# Side-chain replacements in a minibinder against 7-cyano-7-deazaguanine reductase

The target was a bacterial NADPH-dependent 7-cyano-7-deazaguanine reductase, an enzyme of queuosine biosynthesis. The modelled site combined a helix, the adjoining strands and loops from the N-terminal region. The binder was a 66-residue protein with two helices.

Target sequence, possibly a single domain of the enzyme: MDQKEYTQDLQALGSHTDYPTRPDISILECFPNPSPGSDYSIRFDCPEFTSMCPVTGQPDYGRFEFEYEPDELCLESKSLKLYLFSFRNEAAFWEELSNRIADDLFTLLKPHSLRLTGYMNPRGAISITTTVRRGRSASER

Starting binder sequence: SKEERIDALYDEFFEAMAYYFAEMEALYEAYEQTGDEEYLEEYKEMKREFEAYEADFLRRLAEARQ

Folding the sequences together gives this model.
Amino acid sequence: MDQKEYTQDLQALGSHTDYPTRPDISILECFPNPSPGSDYSIRFDCPEFTSMCPVTGQPDYGRFEFEYEPDELCLESKSLKLYLFSFRNEAAFWEELSNRIADDLFTLLKPHSLRLTGYMNPRGAISITTTVRRGRSASER
Amino acid sequence: SKEERIDALYDEFFEAMAYYFAEMEALYEAYEQTGDEEYLEEYKEMKREFEAYEADFLRRLAEARQ
Repeated sequence: MDQKEYTQDLQALGSHTDYPTRPDISILECFPNPSPGSDYSIRFDCPEFTSMCPVTGQPDYGRFEFEYEPDELCLESKSLKLYLFSFRNEAAFWEELSNRIADDLFTLLKPHSLRLTGYMNPRGAISITTTVRRGRSASER
Repeated sequence: SKEERIDALYDEFFEAMAYYFAEMEALYEAYEQTGDEEYLEEYKEMKREFEAYEADFLRRLAEARQ
């Protein structure tokens, strides 16, 4: 099966079953914060991330750490897995991916604050670590 | 129930995804570190195996939703 035909088949099946074939904020789900008014943070460690290098077409591997202070909404964890998986064929710079992911999460959750740290595995003996911040932490409020 | 079957399929999928992507990452890094083309061929084979699994998963998911 050639790659284009295989990809087309997967998209058709995925759209009927909510299976993501490309990144979209709509993949993410949230639920009401069970402890409204509480001053607490939630951290996700996301160790298995992959995308494509836009320059070389080779795979990039890495991990993300995501921490936020919830207001009204909390992130549903299975949807985060699907959302991050949906980047597997995206060709984009690590800096771009980190900011895009942080923007989607901030837009969806509307938290008091969030911090996203992305660690790109080394390529050519250089590794990239990005830190993206949105909102104001409890110490700043 | 239908929801329980669908949940079980997704749980299976996430375990398989974690396995395949960890194996593919290790093989690709070994290829980059050594230049040994056998690692690249193993990476490509693992990728094809995942794609076959993914197609089967989607078929089973569609059946479970009917």

All structures and binding outcomes here came from computation, and none from experiment. A script chose the replacements. Each variant was made from, and compared with, the best design up to that point, called the reference.

In the starting model, the binder's first helix laid Tyr10, Phe13, Phe14, Met17 and Phe21 along a target helix bearing Lys81, Leu82 and Phe85. Farther along, binder Glu25 and Tyr28 reached target Gln58, Pro59 and Tyr61. The second helix faced the target's N-terminal region, with binder Glu54 hydrogen-bonded to target Tyr6 and Tyr19 and paired with target Arg88.

## The first half of the second helix

The K47D replacement improved predicted binding. Lys47, on the binder's second helix, had made no consistent contact with the target, whereas the aspartate lay at the edge of target Arg88 and Asn89. Exchanging a positive charge for a negative one may have suited the neighborhood of the arginine, although no salt bridge appeared. The binder also settled into a different position. Its Tyr10, Phe50 and Phe57 gained contact with target Lys78, Arg88 and Leu82, respectively, while its Phe13 left target Tyr19 and Phe85 and its Phe14 left target Leu82. The benefit could therefore have come from the broader rearrangement. This variant became the reference.

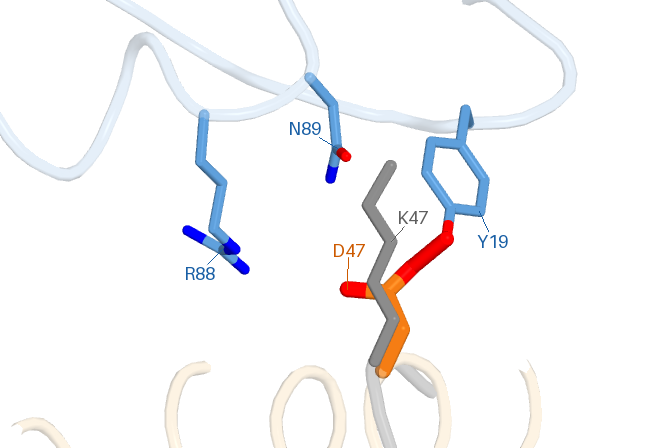
K47D near target Tyr19, Arg88 and Asn89, with the old binder laid onto the new pose, the old side chain in gray, the new one in orange and target residues in blue. In every panel, a dashed line is a polar contact in that particular model; a bond that most other predictions lack is treated as absent in the text.

Y43D was disfavored by the calculation. Binder Tyr43, a helical turn before position 47, had only grazed target Pro59 and Tyr61, yet with aspartate in its place the binder could not be positioned reliably. The ring may have covered nonpolar surface that a short, charged side chain could not, but such light contacts did not fully explain the result.

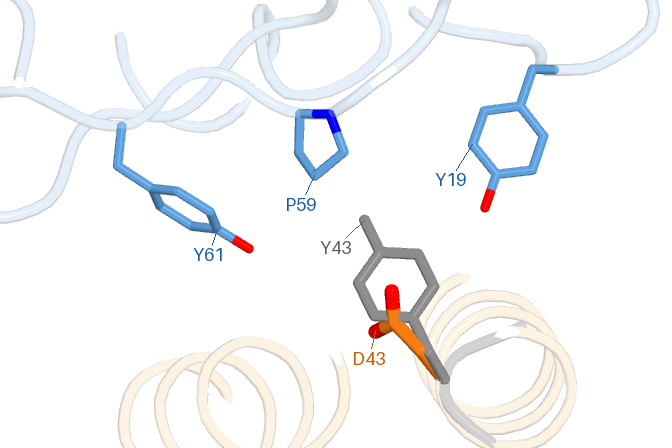
Y43D near target Tyr19, Pro59 and Tyr61, with the variant laid onto the earlier design's pose.

With E51S, predicted binding was improved. Binder Glu51 had made only marginal contact with target Arg88 in the reference, and the serine formed a hydrogen bond to it. One turn away, binder Glu54 gained a hydrogen bond to target Thr21, while the salt bridge between binder Asp11 and target Lys78 was lost. A small, neutral hydroxyl plausibly engaged the arginine while letting the helix sit well against the adjacent target loop. The new reference carried K47D+E51S.

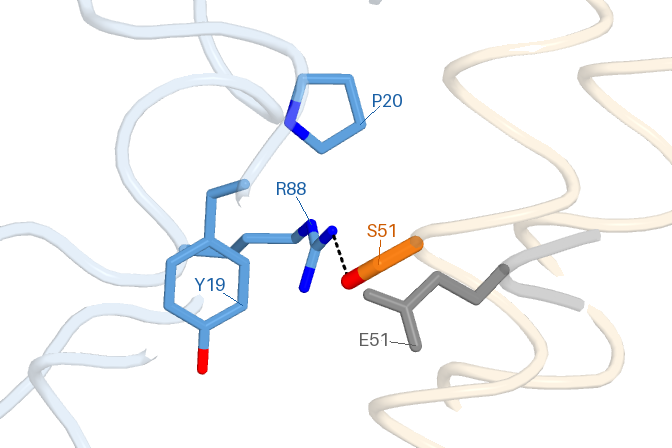
E51S with target Tyr19, Pro20 and Arg88.

## The first helix beside the target strands

Predicted binding was reduced by E25R. Glu25, on the binder's first helix, had rested against target Tyr61, and the arginine kept that contact. On the other helix, however, binder Glu54 lost its hydrogen bond to target Thr21. The longer, oppositely charged side chain may have disturbed the seating of the binder, but the local contacts offered no clear cause.

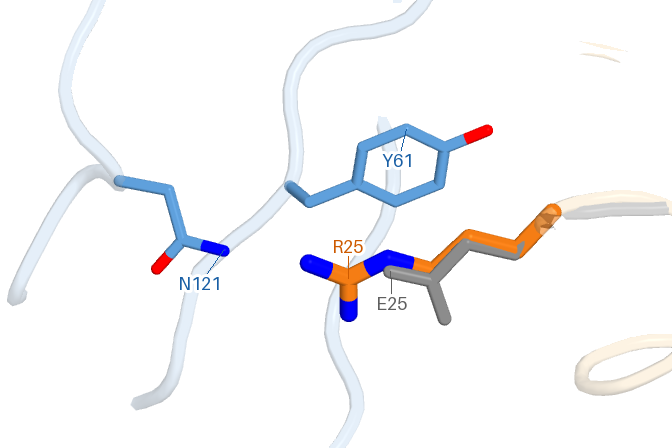
E25R beside target Tyr61 and Asn121, with the old binder laid onto the new pose.

## Contacts along the target helix and neighboring loop

E54M was strongly disfavored by the calculation. In the reference, binder Glu54 lay against target Pro20, hydrogen-bonded to target Thr21 and formed a salt bridge with target Arg88, thereby linking the loop and the helix. Methionine retained none of these interactions and instead met target Ser86. The binder moved, and a new hydrogen bond from its Asp47 to target Asn89 did not compensate. Methionine has a similar reach to glutamate, which suggested that the carboxylate was what this polar site required.

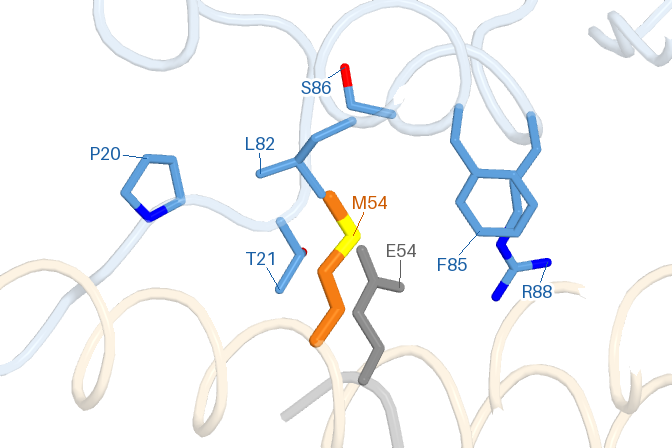
E54M with target Pro20, Thr21, Leu82, Phe85, Ser86 and Arg88.

A large reduction in predicted binding followed Y10S. Binder Tyr10, near the start of the first helix, had lain against target Lys78, and the serine variant yielded no dependable binding arrangement. An aromatic ring can cover the hydrocarbon portion of a lysine side chain. Serine kept a hydroxyl but lacked that surface and reach, so the ring probably helped to anchor this end of the binder.

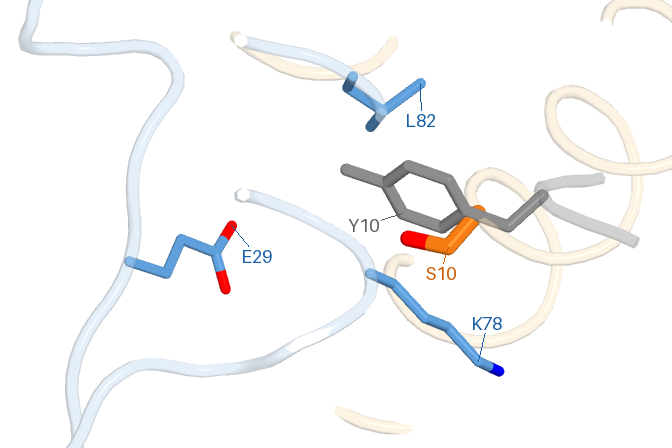
Y10S with target Glu29, Lys78 and Leu82.

The calculation disfavored E54N. Where binder Glu54 had engaged target Pro20, Thr21 and Arg88, the asparagine only brushed target Thr21 and Phe85. An amide can form hydrogen bonds, but this one was shorter than glutamate and had no charge to pair with the arginine. Together with the methionine variant, this suggested that neither length nor polarity alone was sufficient at position 54.

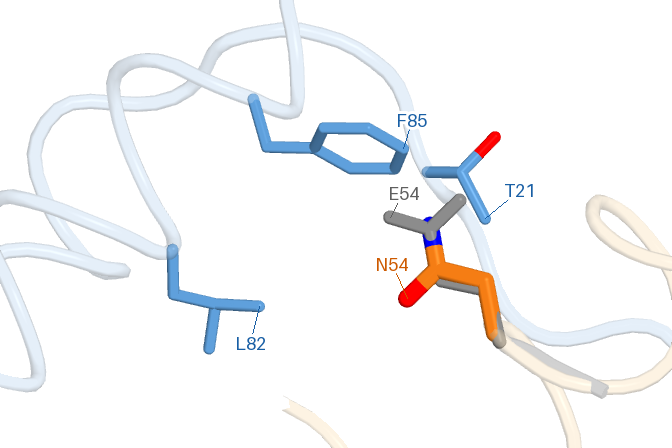
E54N near target Thr21, Leu82 and Phe85, with the old binder laid onto the new pose.

## The center of each binder helix

F21G reduced predicted binding. Binder Phe21 had spread across target Glu48, Phe49, Thr50 and Tyr61, whereas glycine made no lasting contact. Binder Phe13 gained contact with target Phe85, but the hydrogen bond from binder Glu54 to target Thr21 disappeared. Removing the ring presumably left the strand surface uncovered, and glycine may also have made the helix less stable.

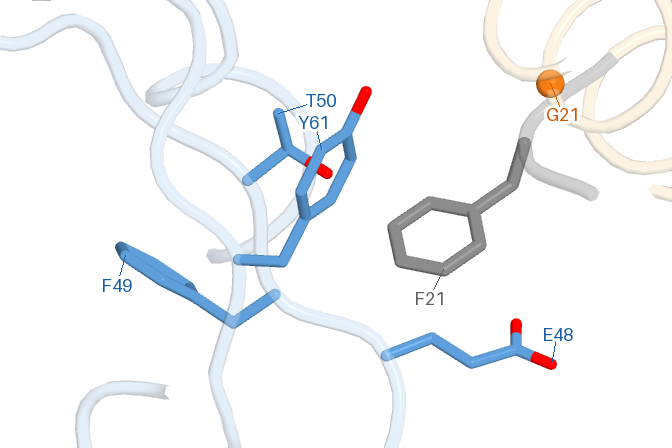
F21G with target Glu48, Phe49, Thr50 and Tyr61.

For D47S, predicted binding was reduced. In the current reference, binder Asp47 lay against target Tyr19 and hydrogen-bonded to it. Serine made only glancing contact with target Tyr19 and Asn89, and the binder changed position, restoring the salt bridge between its Asp11 and target Lys78. Aspartate had now been favored over both lysine and serine, consistent with a need for a short, acidic hydrogen-bond acceptor.

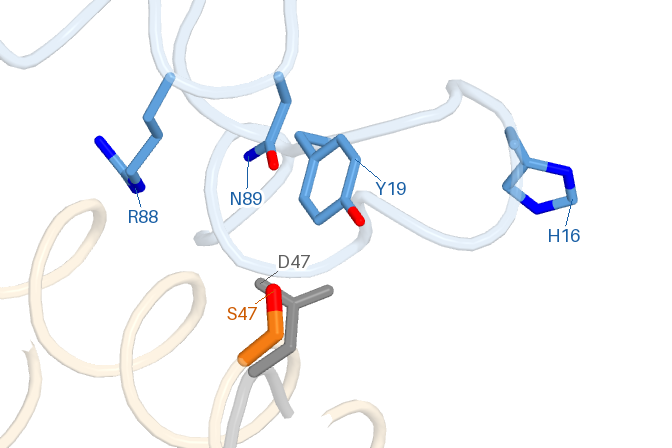
D47S with target His16, Tyr19, Arg88 and Asn89.

## The C-terminal end of the first helix

E32Q was disfavored by the calculation. Binder Glu32 had been just within reach of target Gln58 and Arg123, and glutamine retained only the light contact with Gln58. Because the replacement removed a charge while largely preserving shape, a weaker attraction to the arginine was a plausible cause. The reference had no salt bridge there, so this remained a tentative reading.

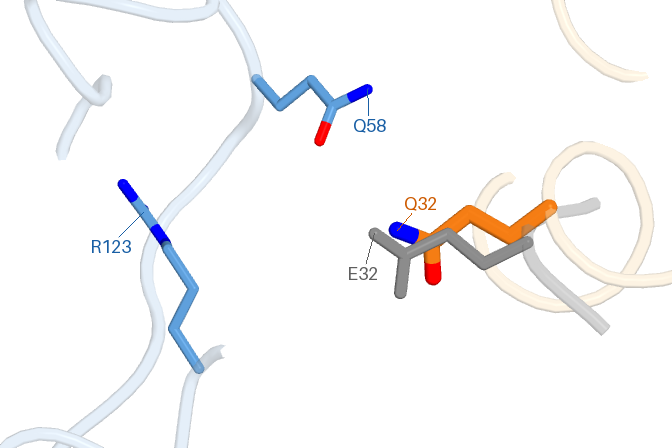
E32Q with target Gln58 and Arg123.

Y28R greatly reduced predicted binding. The ring of binder Tyr28 had rested on target Gln58 and Pro59. Arginine kept the proline contact and lost the glutamine, while both touching and hydrogen-bonding to target Tyr61. Elsewhere, binder Asp47 gained a hydrogen bond to target Asn89, and binder Arg65 met target Glu29. These additions did not account for the outcome. A flat, rigid ring probably fitted the proline surface better than a flexible, charged chain.

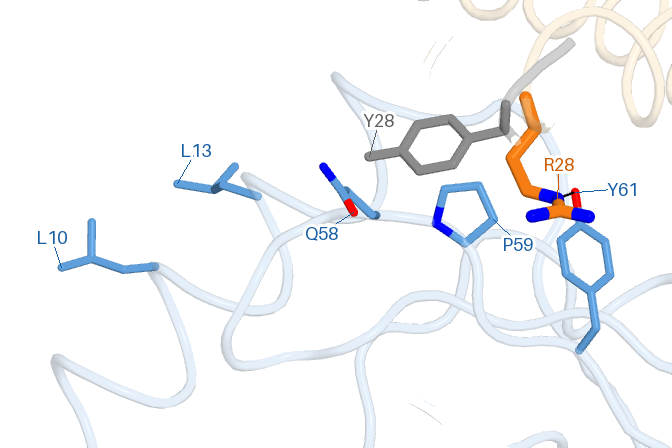
Y28R with target Leu10, Leu13, Gln58, Pro59 and Tyr61.

The E25I replacement reduced predicted binding. Isoleucine contacted target Tyr61, as binder Glu25 had, and no other contact changes were seen. Thus both a basic and a hydrophobic side chain preserved this contact yet fared worse than glutamate. Position 25 appeared to prefer the acid, for reasons the contacts did not reveal.

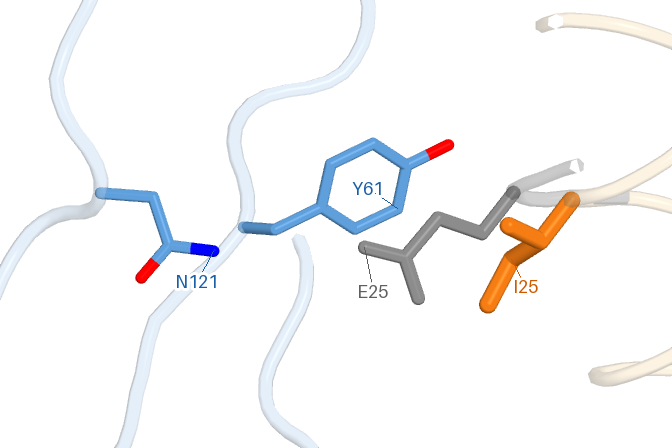
E25I with target Tyr61 and Asn121.

## Positions around target Lys81, Leu82 and Arg88

Predicted binding was sharply reduced with F57Y. Both the original phenylalanine and the tyrosine, late in the binder's second helix, lay against target Leu82. Binder Tyr10, Phe13 and Leu58 also gained contact with target Ser79, Phe85 and Leu82, respectively. The added hydroxyl may have been poorly accommodated in this nonpolar setting, although the contacts themselves did not explain so large an effect.

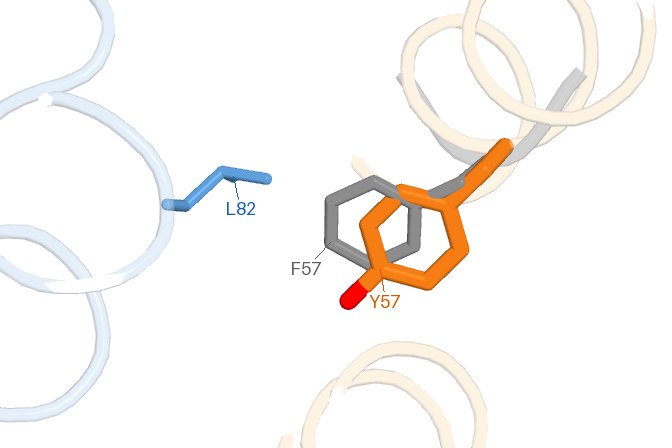
F57Y beside target Leu82, with the old binder laid onto the new pose.

The calculation strongly disfavored A18Y. Ala18, on the binder's first helix, had sat at the margin of target Glu48, and the tyrosine reached out to hydrogen-bond with target Lys81. Binder Asp11 paired with target Lys78 and binder Arg65 met target Glu29, but binder Glu54 lost its bond to target Thr21. The bulky ring may have forced a less suitable fit that outweighed its new hydrogen bond.

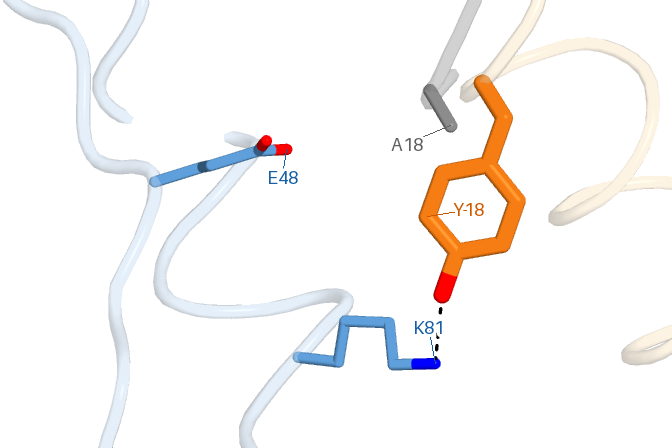
A18Y with target Glu48 and Lys81.

S51D caused a large reduction in predicted binding. The hydrogen bond from binder Ser51 to target Arg88 gave way to a salt bridge, and binder Leu58 gained contact with target Tyr19. Meanwhile, the bond between binder Glu54 and target Thr21 was lost. That bond had also been absent with glutamate at position 51. An acid here, flanked by binder Asp47 and Glu54, may have crowded negative charge and disturbed the interactions of Glu54.

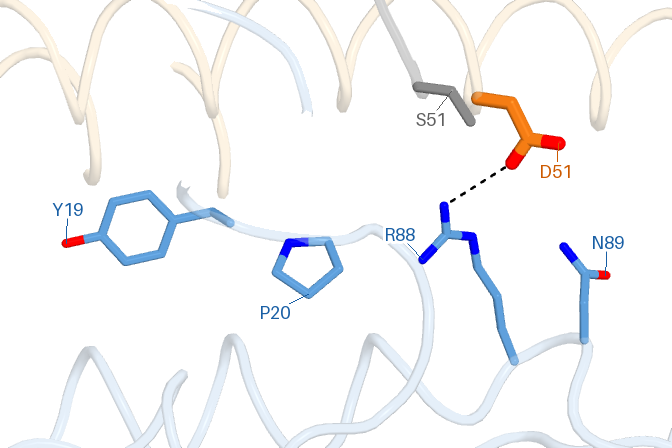
S51D with target Tyr19, Pro20, Arg88 and Asn89.

With A18N, predicted binding was reduced. The asparagine kept the faint contact of binder Ala18 with target Glu48 and added another with target Lys81, while binder Asp11 regained its salt bridge with target Lys78. As with tyrosine, a larger side chain brought no net benefit. Limited space could account for both results, and asparagine also forms helices less readily than alanine.

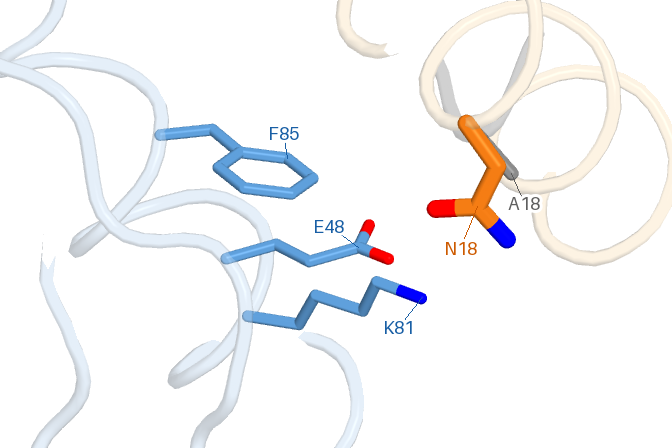
A18N with target Glu48, Lys81 and Phe85.

## The start of the second helix

L40A was strongly favored by the calculation. Binder Leu40 had made no persistent contact with the target, and the alanine only skimmed target Leu13. The gains appeared on the binder's first helix, where Tyr28 acquired contacts with target Leu13 and Tyr61, and Tyr31 with target Leu10. Shortening the side chain probably made room for the target's N-terminal loop to settle against these rings. The replacement was retained.

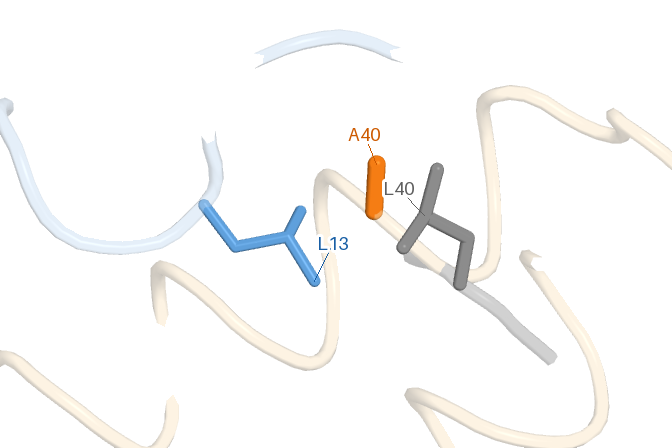
L40A with target Leu13.

## The complete interface

The best design overall carried L40A+K47D+E51S. Its predicted binding was greatly improved over that of the starting binder, and its interface was modelled with confidence.

Final binder sequence: SKEERIDALYDEFFEAMAYYFAEMEALYEAYEQTGDEEYAEEYKEMDREFSAYEADFLRRLAEARQ

In this model, the target's N-terminal loop ran along both binder helices. Target Leu13 was met by binder Tyr28, Tyr31, Tyr43 and Lys44, and target Gln11 hydrogen-bonded to binder Tyr31, Glu37 and Lys44. Binder Asp47 bonded to target His16 and Tyr19, while binder Ser51 lay against target Pro20. At the other end of the interface, binder Asp7 and Arg65 formed salt bridges with target Lys78 and Glu29, respectively.

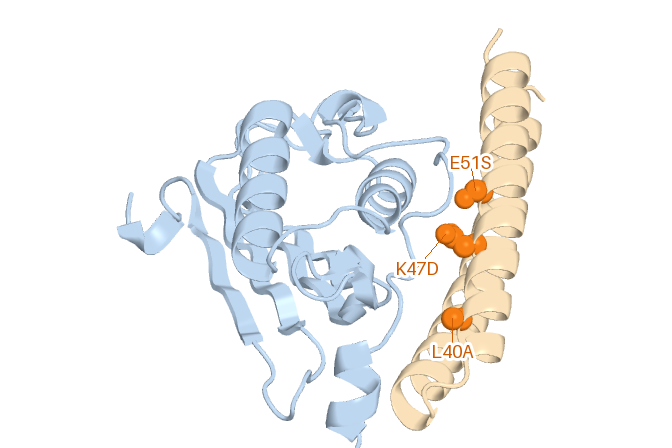
The whole final complex, with the target in pale blue, the binder in pale orange and side chains that differ from the start as orange spheres.

## What the predictions favored at this site

The predictions favored aromatic side chains over the target's exposed nonpolar surfaces: binder Tyr10 at target Lys78 and Leu82, binder Phe21 over target Glu48 to Thr50 and Tyr61, and binder Tyr28 and Tyr43 at target Leu13 and Pro59. Binder position 57 was better served by phenylalanine than by tyrosine against target Leu82. Binder Phe13, Phe14, Met17 and Phe50 also covered the target helix, but were not varied.

On the polar face, the calculations favored binder Asp47 for target His16 and Tyr19, a small neutral serine at binder position 51, and binder Glu54 spanning target Thr21 and Arg88. Glutamate was also preferred at binder positions 25 and 32, with less structural explanation. Alanine was favored at binder positions 18 and 40, where leaving space seemed more useful than filling it.

The changes to avoid, according to the predictions, were loss of the aromatic rings, removal of the favored acids, an acid at binder position 51, a hydroxyl on binder ring 57 and added bulk at binder positions 18 or 40. A new hydrogen bond or salt bridge was not enough to improve predicted binding, as Y28R, A18Y and S51D showed.